# An antibody against a DUF3795 domain, mutation by mutation

Let's begin with a histidine. It sits on a loop of our target, a DUF3795 domain-containing protein from unclassified Candidatus Cloacimonadota, and both chains of our antibody Fv reach it. Every structure and binding outcome I describe is a computer prediction, not a measurement.

Here is the target: MAKLLSACGLDCPTCECYLATISNDPEQKADIAKRWSTNYHAEIKAEDINCEGCMSTGKRFSWTEQCPIRACVVAKGYENCSQCADFPCPTNQFLYDAVPAAKLNIEELRK

And here is the starting antibody: VH: EVQLVESGGGLVQPGGSLRLSCAASGFTIRFYVMHWVRQAPGKGLEWVASINLIGGSTSYADSVKGRFTISADTSKNTAYLQMNSLRAEDTAVYYCARDQQLFFSGYAEGTYLDYWGQGTLVTVSS VL: DIQMTQSPSSLSASVGDRVTITCRASQSTDNEVAWYQQKPGKAPKLLIYSDDNLASGVPSRFSGSRSGTDFTLTISSLQPEDFATYYCQQSDMKLTFGQGTKVEIK

In silico complex, binder last:
Amino acid sequence: MAKLLSACGLDCPTCECYLATISNDPEQKADIAKRWSTNYHAEIKAEDINCEGCMSTGKRFSWTEQCPIRACVVAKGYENCSQCADFPCPTNQFLYDAVPAAKLNIEELRK
Amino acid sequence: EVQLVESGGGLVQPGGSLRLSCAASGFTIRFYVMHWVRQAPGKGLEWVASINLIGGSTSYADSVKGRFTISADTSKNTAYLQMNSLRAEDTAVYYCARDQQLFFSGYAEGTYLDYWGQGTLVTVSS
Amino acid sequence: DIQMTQSPSSLSASVGDRVTITCRASQSTDNEVAWYQQKPGKAPKLLIYSDDNLASGVPSRFSGSRSGTDFTLTISSLQPEDFATYYCQQSDMKLTFGQGTKVEIK
């Protein structure tokens, strides 16, 4: 599957919420909702498991509304951080420390 | 460097109240689940409360539900535990701890607490 | 709620011994287990995560495994700095710790 990058450079096809949205499988969504509720200590229902990518015009997992990287990219009118002259920056550091692959994806686009 | 520093412990009478603070540095508290875990003298570890600021949820051990409130102030990068109606059995060292699970990472893994503070002692005694 | 029953509650061992600590879940779970080491007067330290992965800086003499509802921490050759109390932990909306295993010098 071709890459579909989020604002920060995460590859959306690697996210189980994205994959469950594309397959539209209610059993897969219910399983994810249970595991994410447990692991994030939250109340997540199967109906919440919808995401077509944080920069898409379609459905997005509601927590994407609170991502500071997405907020910055949207405010600047970019598609992702590859278009920003200040990359990498303090706003995206927390994610790249945890998920170096996302940073590599953005760096590849900047070549 | 990730650090967690608890404060606010002390001696309090039964029925009293106390507020604990957990000051975080080296990471942004808003993007992690934060937990309070306590340890009575000579006893094991007991989970107390958790907060997910992004999901807007809190959870509590049955032994403290209705008496304790976990909260956070993201502008100060600090978590809190408000303890009301304190009892002798609440006497413990209280730790704050970070759940390693970063929000927005695209996956969810099991709960494990990768950083702990050094604890603050709460003593509930007549 | 899942209970975690840890055994033994204490043990005495000599430097160089192989030590095994078991944690049993009260019912079947897909949730992963973590192990913590705690020395007197100190905060717990993450030792093993996701059943069998070593946390950063943890010596290779520590290992974890899972068989059904039984989770095992093994120290292959006990060292002087390993005398401590060990806790298992799992999560199913609530965090649950085992009661601890104190490892003492024989």

Numbering runs sequentially along each chain. Our histidine is target His41. Heavy-chain CDR-H3 lies across its neighbour Tyr40 and extends to a largely hydrophobic patch around target Trp63, Pro68 and Phe94. Each design modifies the best antibody so far, which I call the template.

## 1. Heavy-chain p.Thr111Ser

The short version for p.Thr111Ser: likely no change in binding. This CDR-H3 threonine hydrogen-bonds to target His41. Serine keeps the hydroxyl and the bond, and also rests against the histidine. Backbone hydrogen bonds to target Asn39 and Tyr40 appear elsewhere, without a net benefit. The methyl group seems dispensable, and the template stays.

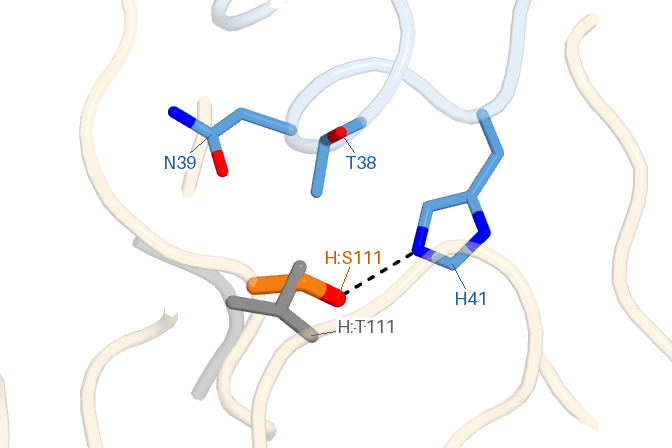
Heavy-chain p.Thr111Ser beside target Thr38, Asn39 and His41, with the old side chain gray, the new one orange and target residues blue. Each close-up shows one of several predicted models, with close polar atoms joined by dashes; the text counts only contacts that most of the models share.

## 2. Heavy-chain p.Ser57Gly and p.Gln101Glu

Now two changes, p.Ser57Gly in CDR-H2 and p.Gln101Glu in CDR-H3, and the predicted hold is neither tighter nor looser. Ser57 only grazes the target, so glycine has little to lose. Gln101 packs against and hydrogen-bonds to target Tyr40, whereas the charged glutamate lies against Ala98. Meanwhile heavy-chain Leu102 leaves target Phe94 and Leu95 for Tyr40 and Trp63. The loop apparently trades contacts evenly, and we keep neither mutation.

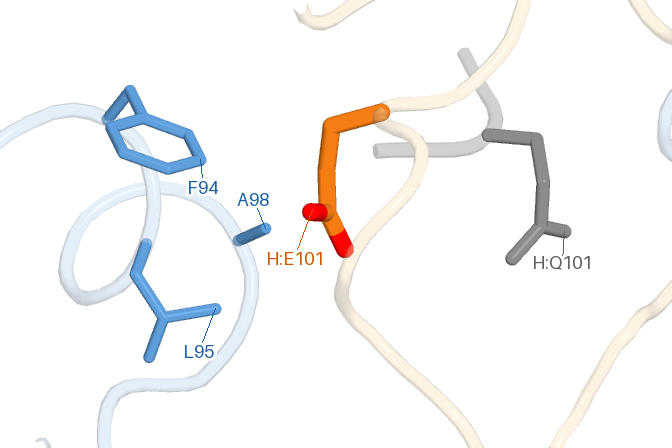
Heavy-chain p.Gln101Glu with target Phe94, Leu95 and Ala98, the old binder superimposed on the new pose.

## 3. Heavy-chain p.Asp99Ser

For p.Asp99Ser, the computed call is much worse. Asp99, at the base of CDR-H3, only brushes target Asn39 and His41, and serine makes no lasting contact. That alone hardly explains the drop. But heavy-chain Gln101 also loses its packing on target Tyr40, and Leu102 slips off Phe94 and Leu95 toward Trp36. I infer that the aspartate helps shape the loop. We keep it.

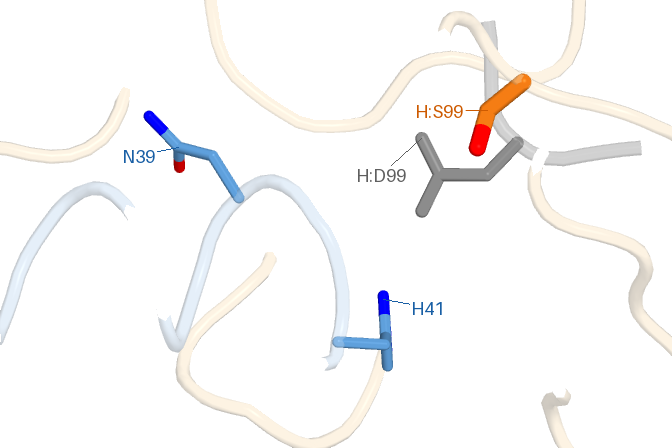
Heavy-chain p.Asp99Ser beside target Asn39 and His41.

## 4. Heavy-chain p.Gly106Ser and light-chain p.Asn31Leu

Carrying heavy-chain p.Gly106Ser and light-chain p.Asn31Leu, the antibody is predicted to bind less well than the template. Gly106 in CDR-H3 skims target Leu10, Cys15 and Glu16, and serine settles against Cys15. In CDR-L1, leucine stays as peripheral to target Thr38 as asparagine is. These contacts don't explain the loss. Glycine may allow a backbone shape that serine resists, but we can't separate the mutations, and both are dropped.

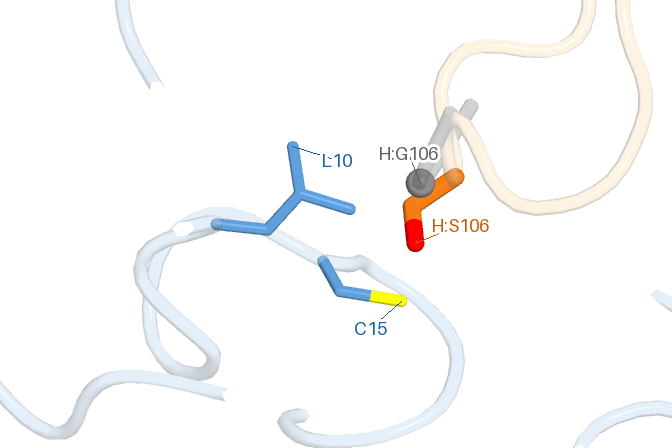
Heavy-chain p.Gly106Ser beside target Leu10 and Cys15.

## 5. Heavy-chain p.Ser57Tyr

Following p.Ser57Tyr, predicted affinity increases. The small CDR-H2 serine hardly reaches the target loop from His41 to Glu43. Tyrosine packs against Ala42 and Glu43 and hydrogen-bonds to the Glu43 backbone, while heavy-chain Ala108 gains a backbone bond to target Asn39. A long ring with a polar tip plausibly suits a loop offering both surface and free backbone groups. This becomes our template.

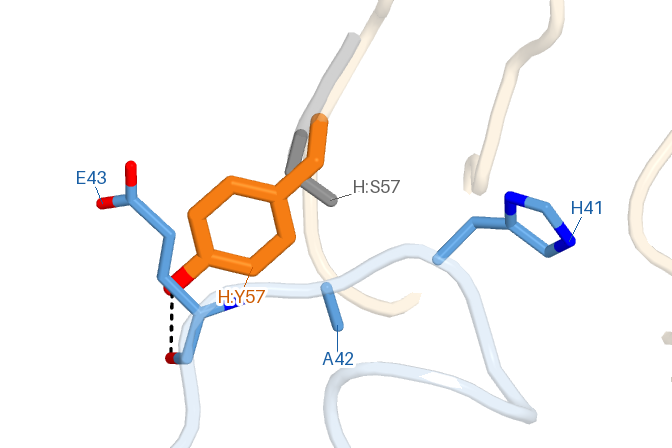
Heavy-chain p.Ser57Tyr beside target His41, Ala42 and Glu43.

## 6. Heavy-chain p.Tyr107Gln

Against that template, the p.Tyr107Gln variant is probably an equally good binder. This CDR-H3 residue hydrogen-bonds to target Tyr40 through its own backbone, and glutamine does the same. A backbone bond can survive a change of side chain, which is presumably why the ring isn't missed. The template keeps its tyrosine.

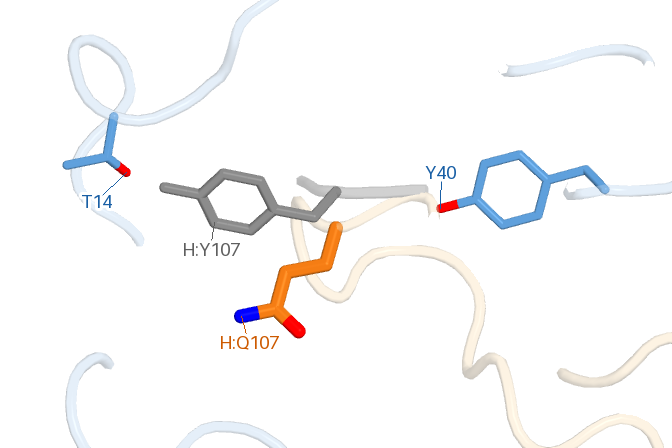
Heavy-chain p.Tyr107Gln beside target Thr14 and Tyr40.

## 7. Heavy-chain p.Gly55Ala

In short, p.Gly55Ala likely leaves binding where it is. The CDR-H2 glycine just grazes target Trp63, and alanine sets a methyl group against it. There is room for that group, but so small a contact seems to earn little. We stay with glycine.

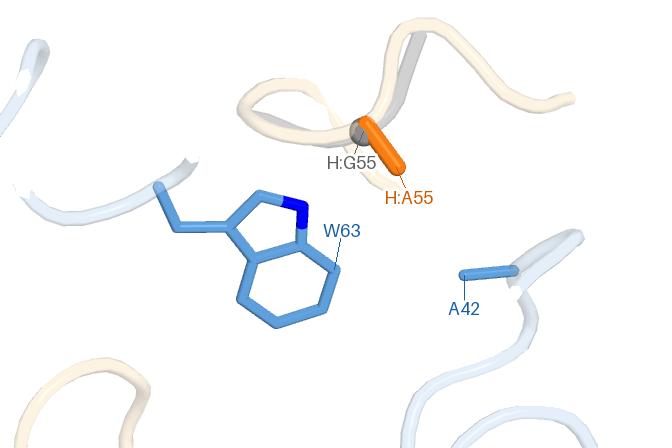
Heavy-chain p.Gly55Ala beside target Ala42 and Trp63.

## 8. Heavy-chain p.Leu102Asn and p.Ser105Thr

With p.Leu102Asn and p.Ser105Thr together in CDR-H3, the modelled hold on the target is tighter. Leu102 lies against target Phe94, Leu95 and Ala98, while the polar asparagine keeps only Phe94. At 105, serine makes glancing contacts, and threonine, with its extra methyl, packs on target Val99. Heavy-chain Phe104 shifts from target Trp63 to Pro68, and light-chain Met93 lets go of Ser37.

Perhaps the loop seats itself better on the hydrophobic patch, though neither mutation can claim the credit alone. Both join Tyr57 in the template.

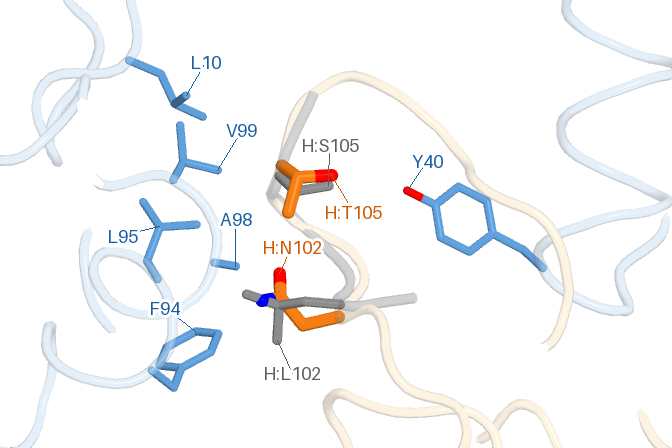
Heavy-chain p.Leu102Asn and p.Ser105Thr with target Leu10, Tyr40, Phe94, Leu95, Ala98 and Val99.

## 9. Heavy-chain p.Gly106Phe

The prediction for p.Gly106Phe comes out worse. Glycine now lightly touches target Cys15, Glu16 and Trp36, whereas phenylalanine packs against Trp36, Phe61, Trp63 and Thr64. A ring among aromatics looks attractive, so the contacts don't account for this result. The cost may lie in crowding or backbone strain within CDR-H3. The template stands.

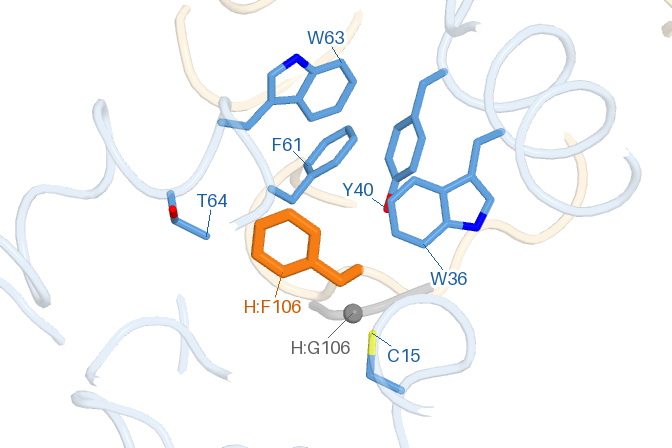
Heavy-chain p.Gly106Phe with target Cys15, Trp36, Tyr40, Phe61, Trp63 and Thr64.

## 10. Heavy-chain p.Phe104Ala and p.Gly106Asn

With p.Phe104Ala and p.Gly106Asn, the antibody's predicted binding is severely impaired. Phe104 spans target Gln66, Cys67, Pro68 and Phe94, while alanine meets only Leu95. Asn106 adds a hydrogen bond to target Thr14 and packs on Cys15, but heavy-chain Asn102, Phe103 and Thr105 lose their respective contacts with Phe94, Tyr40 and Val99. Removing the ring may unseat the loop, although replacing the glycine could contribute too. Neither goes forward.

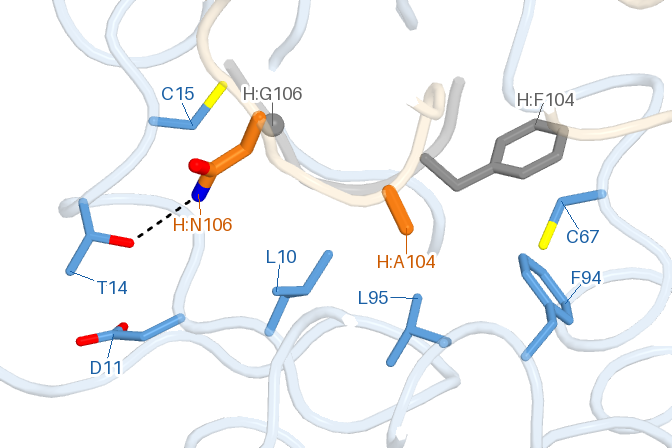
Heavy-chain p.Phe104Ala and p.Gly106Asn with target Leu10, Asp11, Thr14, Cys15, Cys67, Phe94 and Leu95.

## 11. Heavy-chain p.Phe31Leu and p.Ser50Tyr

After p.Phe31Leu and p.Ser50Tyr, computed affinity decreases sharply. In CDR-H1, leucine still meets target Pro68 and Phe94, but without a flat aromatic face. In CDR-H2, tyrosine presses on target His41, which serine only brushes in this template. Heavy-chain Val33, Phe104 and Thr105 come away from target Tyr40, Pro68 and Val99, respectively. Added bulk at the histidine, the lost ring, or both may disturb the fit. We discard the pair.

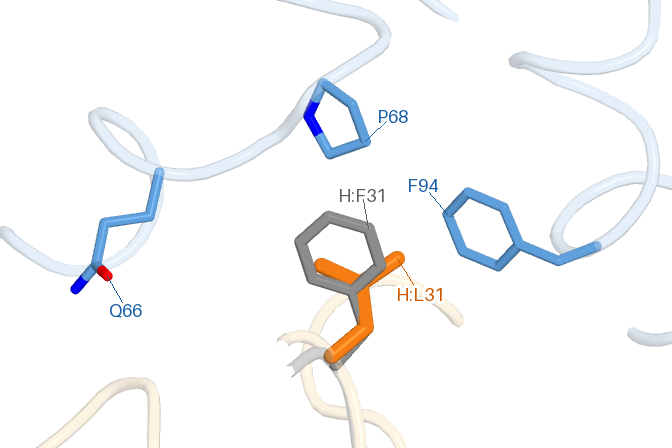
Heavy-chain p.Phe31Leu beside target Gln66, Pro68 and Phe94.

## 12. Heavy-chain p.Gly106Phe and light-chain p.Asp92Leu

Versus the template, the variant with heavy-chain p.Gly106Phe and light-chain p.Asp92Leu is probably the weaker binder. Phe106 again reaches target Trp36, Phe61 and Thr64. In CDR-L3, leucine skims target Thr38 just as aspartate does, so its hydrophobic side chain finds little to cover. Light-chain Met93 loses Thr38, and heavy-chain Ala108 loses target Tyr40. The result resembles p.Gly106Phe alone, and we keep neither mutation.

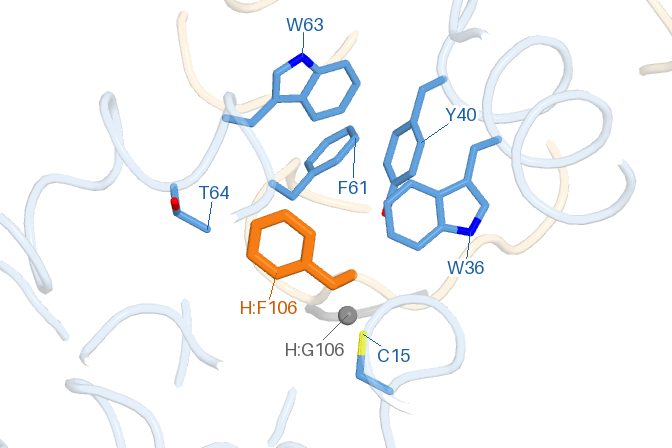
Heavy-chain p.Gly106Phe, from the design with light-chain p.Asp92Leu, beside target Cys15, Trp36, Tyr40, Phe61, Trp63 and Thr64.

## 13. Heavy-chain p.Phe31Tyr and p.Gly106Phe

The short version for p.Phe31Tyr with p.Gly106Phe: likely no change. Tyr31 preserves the aromatic packing on target Pro68 and Phe94, and Phe106 again lies against Trp36, Phe61 and Thr64. Since p.Gly106Phe alone is predicted to weaken binding, the tyrosine may offset its cost, though the contacts don't show how. The template remains as it is.

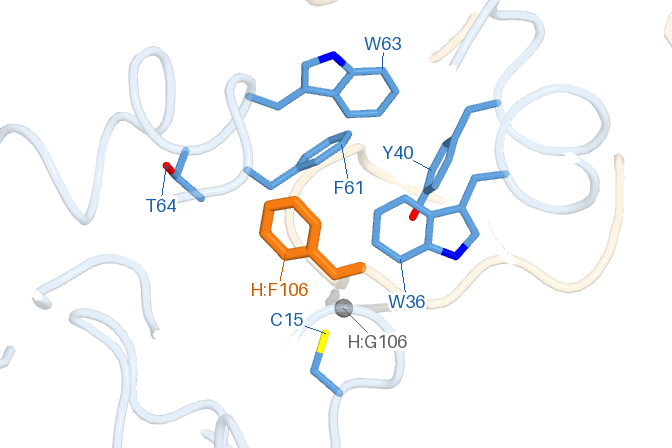
Heavy-chain p.Gly106Phe, from the design with p.Phe31Tyr, beside target Cys15, Trp36, Tyr40, Phe61, Trp63 and Thr64.

## 14. Light-chain p.Asn31Ser

Change to p.Asn31Ser, and the expected hold is about the same. The CDR-L1 asparagine only grazes target Thr38, and the shorter serine has no consistent contact. One small polar residue seems as good as another at this edge, so we leave the asparagine.

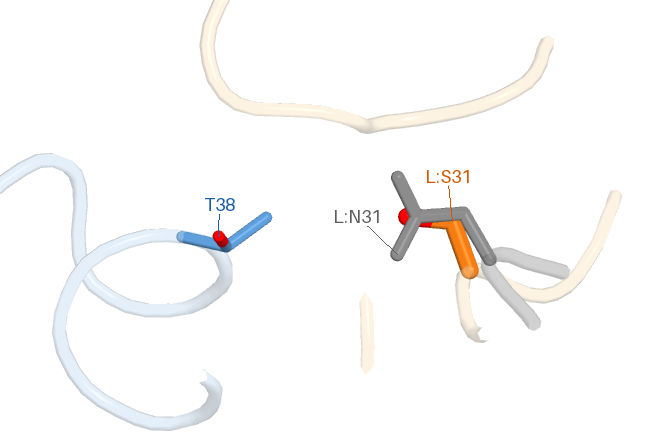
Light-chain p.Asn31Ser beside target Thr38.

## 15. Heavy-chain p.Phe104Leu

For p.Phe104Leu, the predicted verdict is far worse. Leucine keeps target Cys67 and Phe94 and picks up Leu95, but gives up Gln66 and Pro68. Here position 104 changes alone, and hydrophobicity seems insufficient. As the alanine design also suggests, this patch probably needs the reach and flat face of a ring. Phe104 stays.

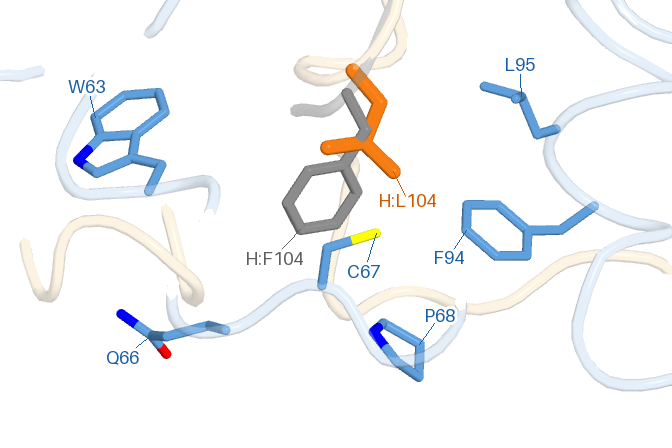
Heavy-chain p.Phe104Leu with target Trp63, Gln66, Cys67, Pro68, Phe94 and Leu95.

## What this target wants

Our best antibody is design 8, carrying heavy-chain p.Ser57Tyr, p.Leu102Asn and p.Ser105Thr. It is predicted to bind far better than the start, with a confidently modelled interface.

Here is its sequence: VH: EVQLVESGGGLVQPGGSLRLSCAASGFTIRFYVMHWVRQAPGKGLEWVASINLIGGYTSYADSVKGRFTISADTSKNTAYLQMNSLRAEDTAVYYCARDQQNFFTGYAEGTYLDYWGQGTLVTVSS VL: DIQMTQSPSSLSASVGDRVTITCRASQSTDNEVAWYQQKPGKAPKLLIYSDDNLASGVPSRFSGSRSGTDFTLTISSLQPEDFATYYCQQSDMKLTFGQGTKVEIK

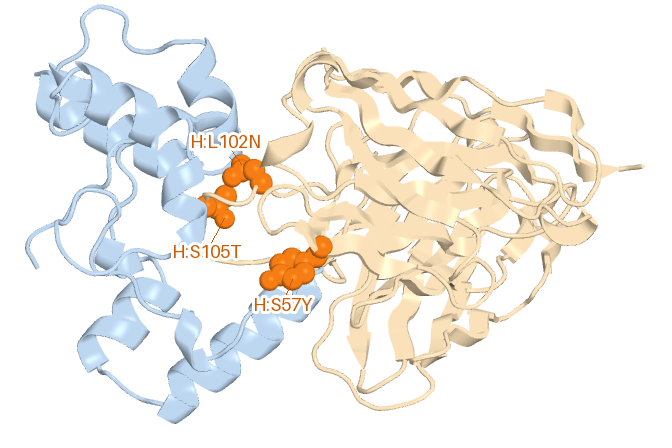
The whole final complex, with the target pale blue, the antibody pale orange and side chains that differ from the start as orange spheres.

So what do the predictions favor? On the hydrophobic patch, they favor aromatic rings. Heavy-chain Phe104 covers target Gln66, Cys67, Pro68 and Phe94, and phenylalanine, or possibly tyrosine, at heavy-chain 31 meets Pro68 and Phe94. Alongside, they favor heavy-chain Asn102 and Thr105 as a pair, against target Phe94 and Val99. Heavy-chain Arg30 and Ile54 bond to target Gln66, and Phe103 touches Tyr40 and Trp63, though we never vary these.

Around target Tyr40 and His41, the favored designs keep hydrogen bonds from heavy-chain Asn52, a small hydroxyl side chain at heavy-chain 111, and the backbones of heavy-chain 107 and light-chain Met93. They extend that grip to target Ala42 and Glu43 with tyrosine at heavy-chain 57.

The predictions argue against shrinking heavy-chain Phe104, swapping Asp99 for serine, or combining Leu31 with Tyr50. No design that replaces heavy-chain Gly106 improves on its template, even with added contacts. A residue that hardly touches this target may still be shaping the loop that does.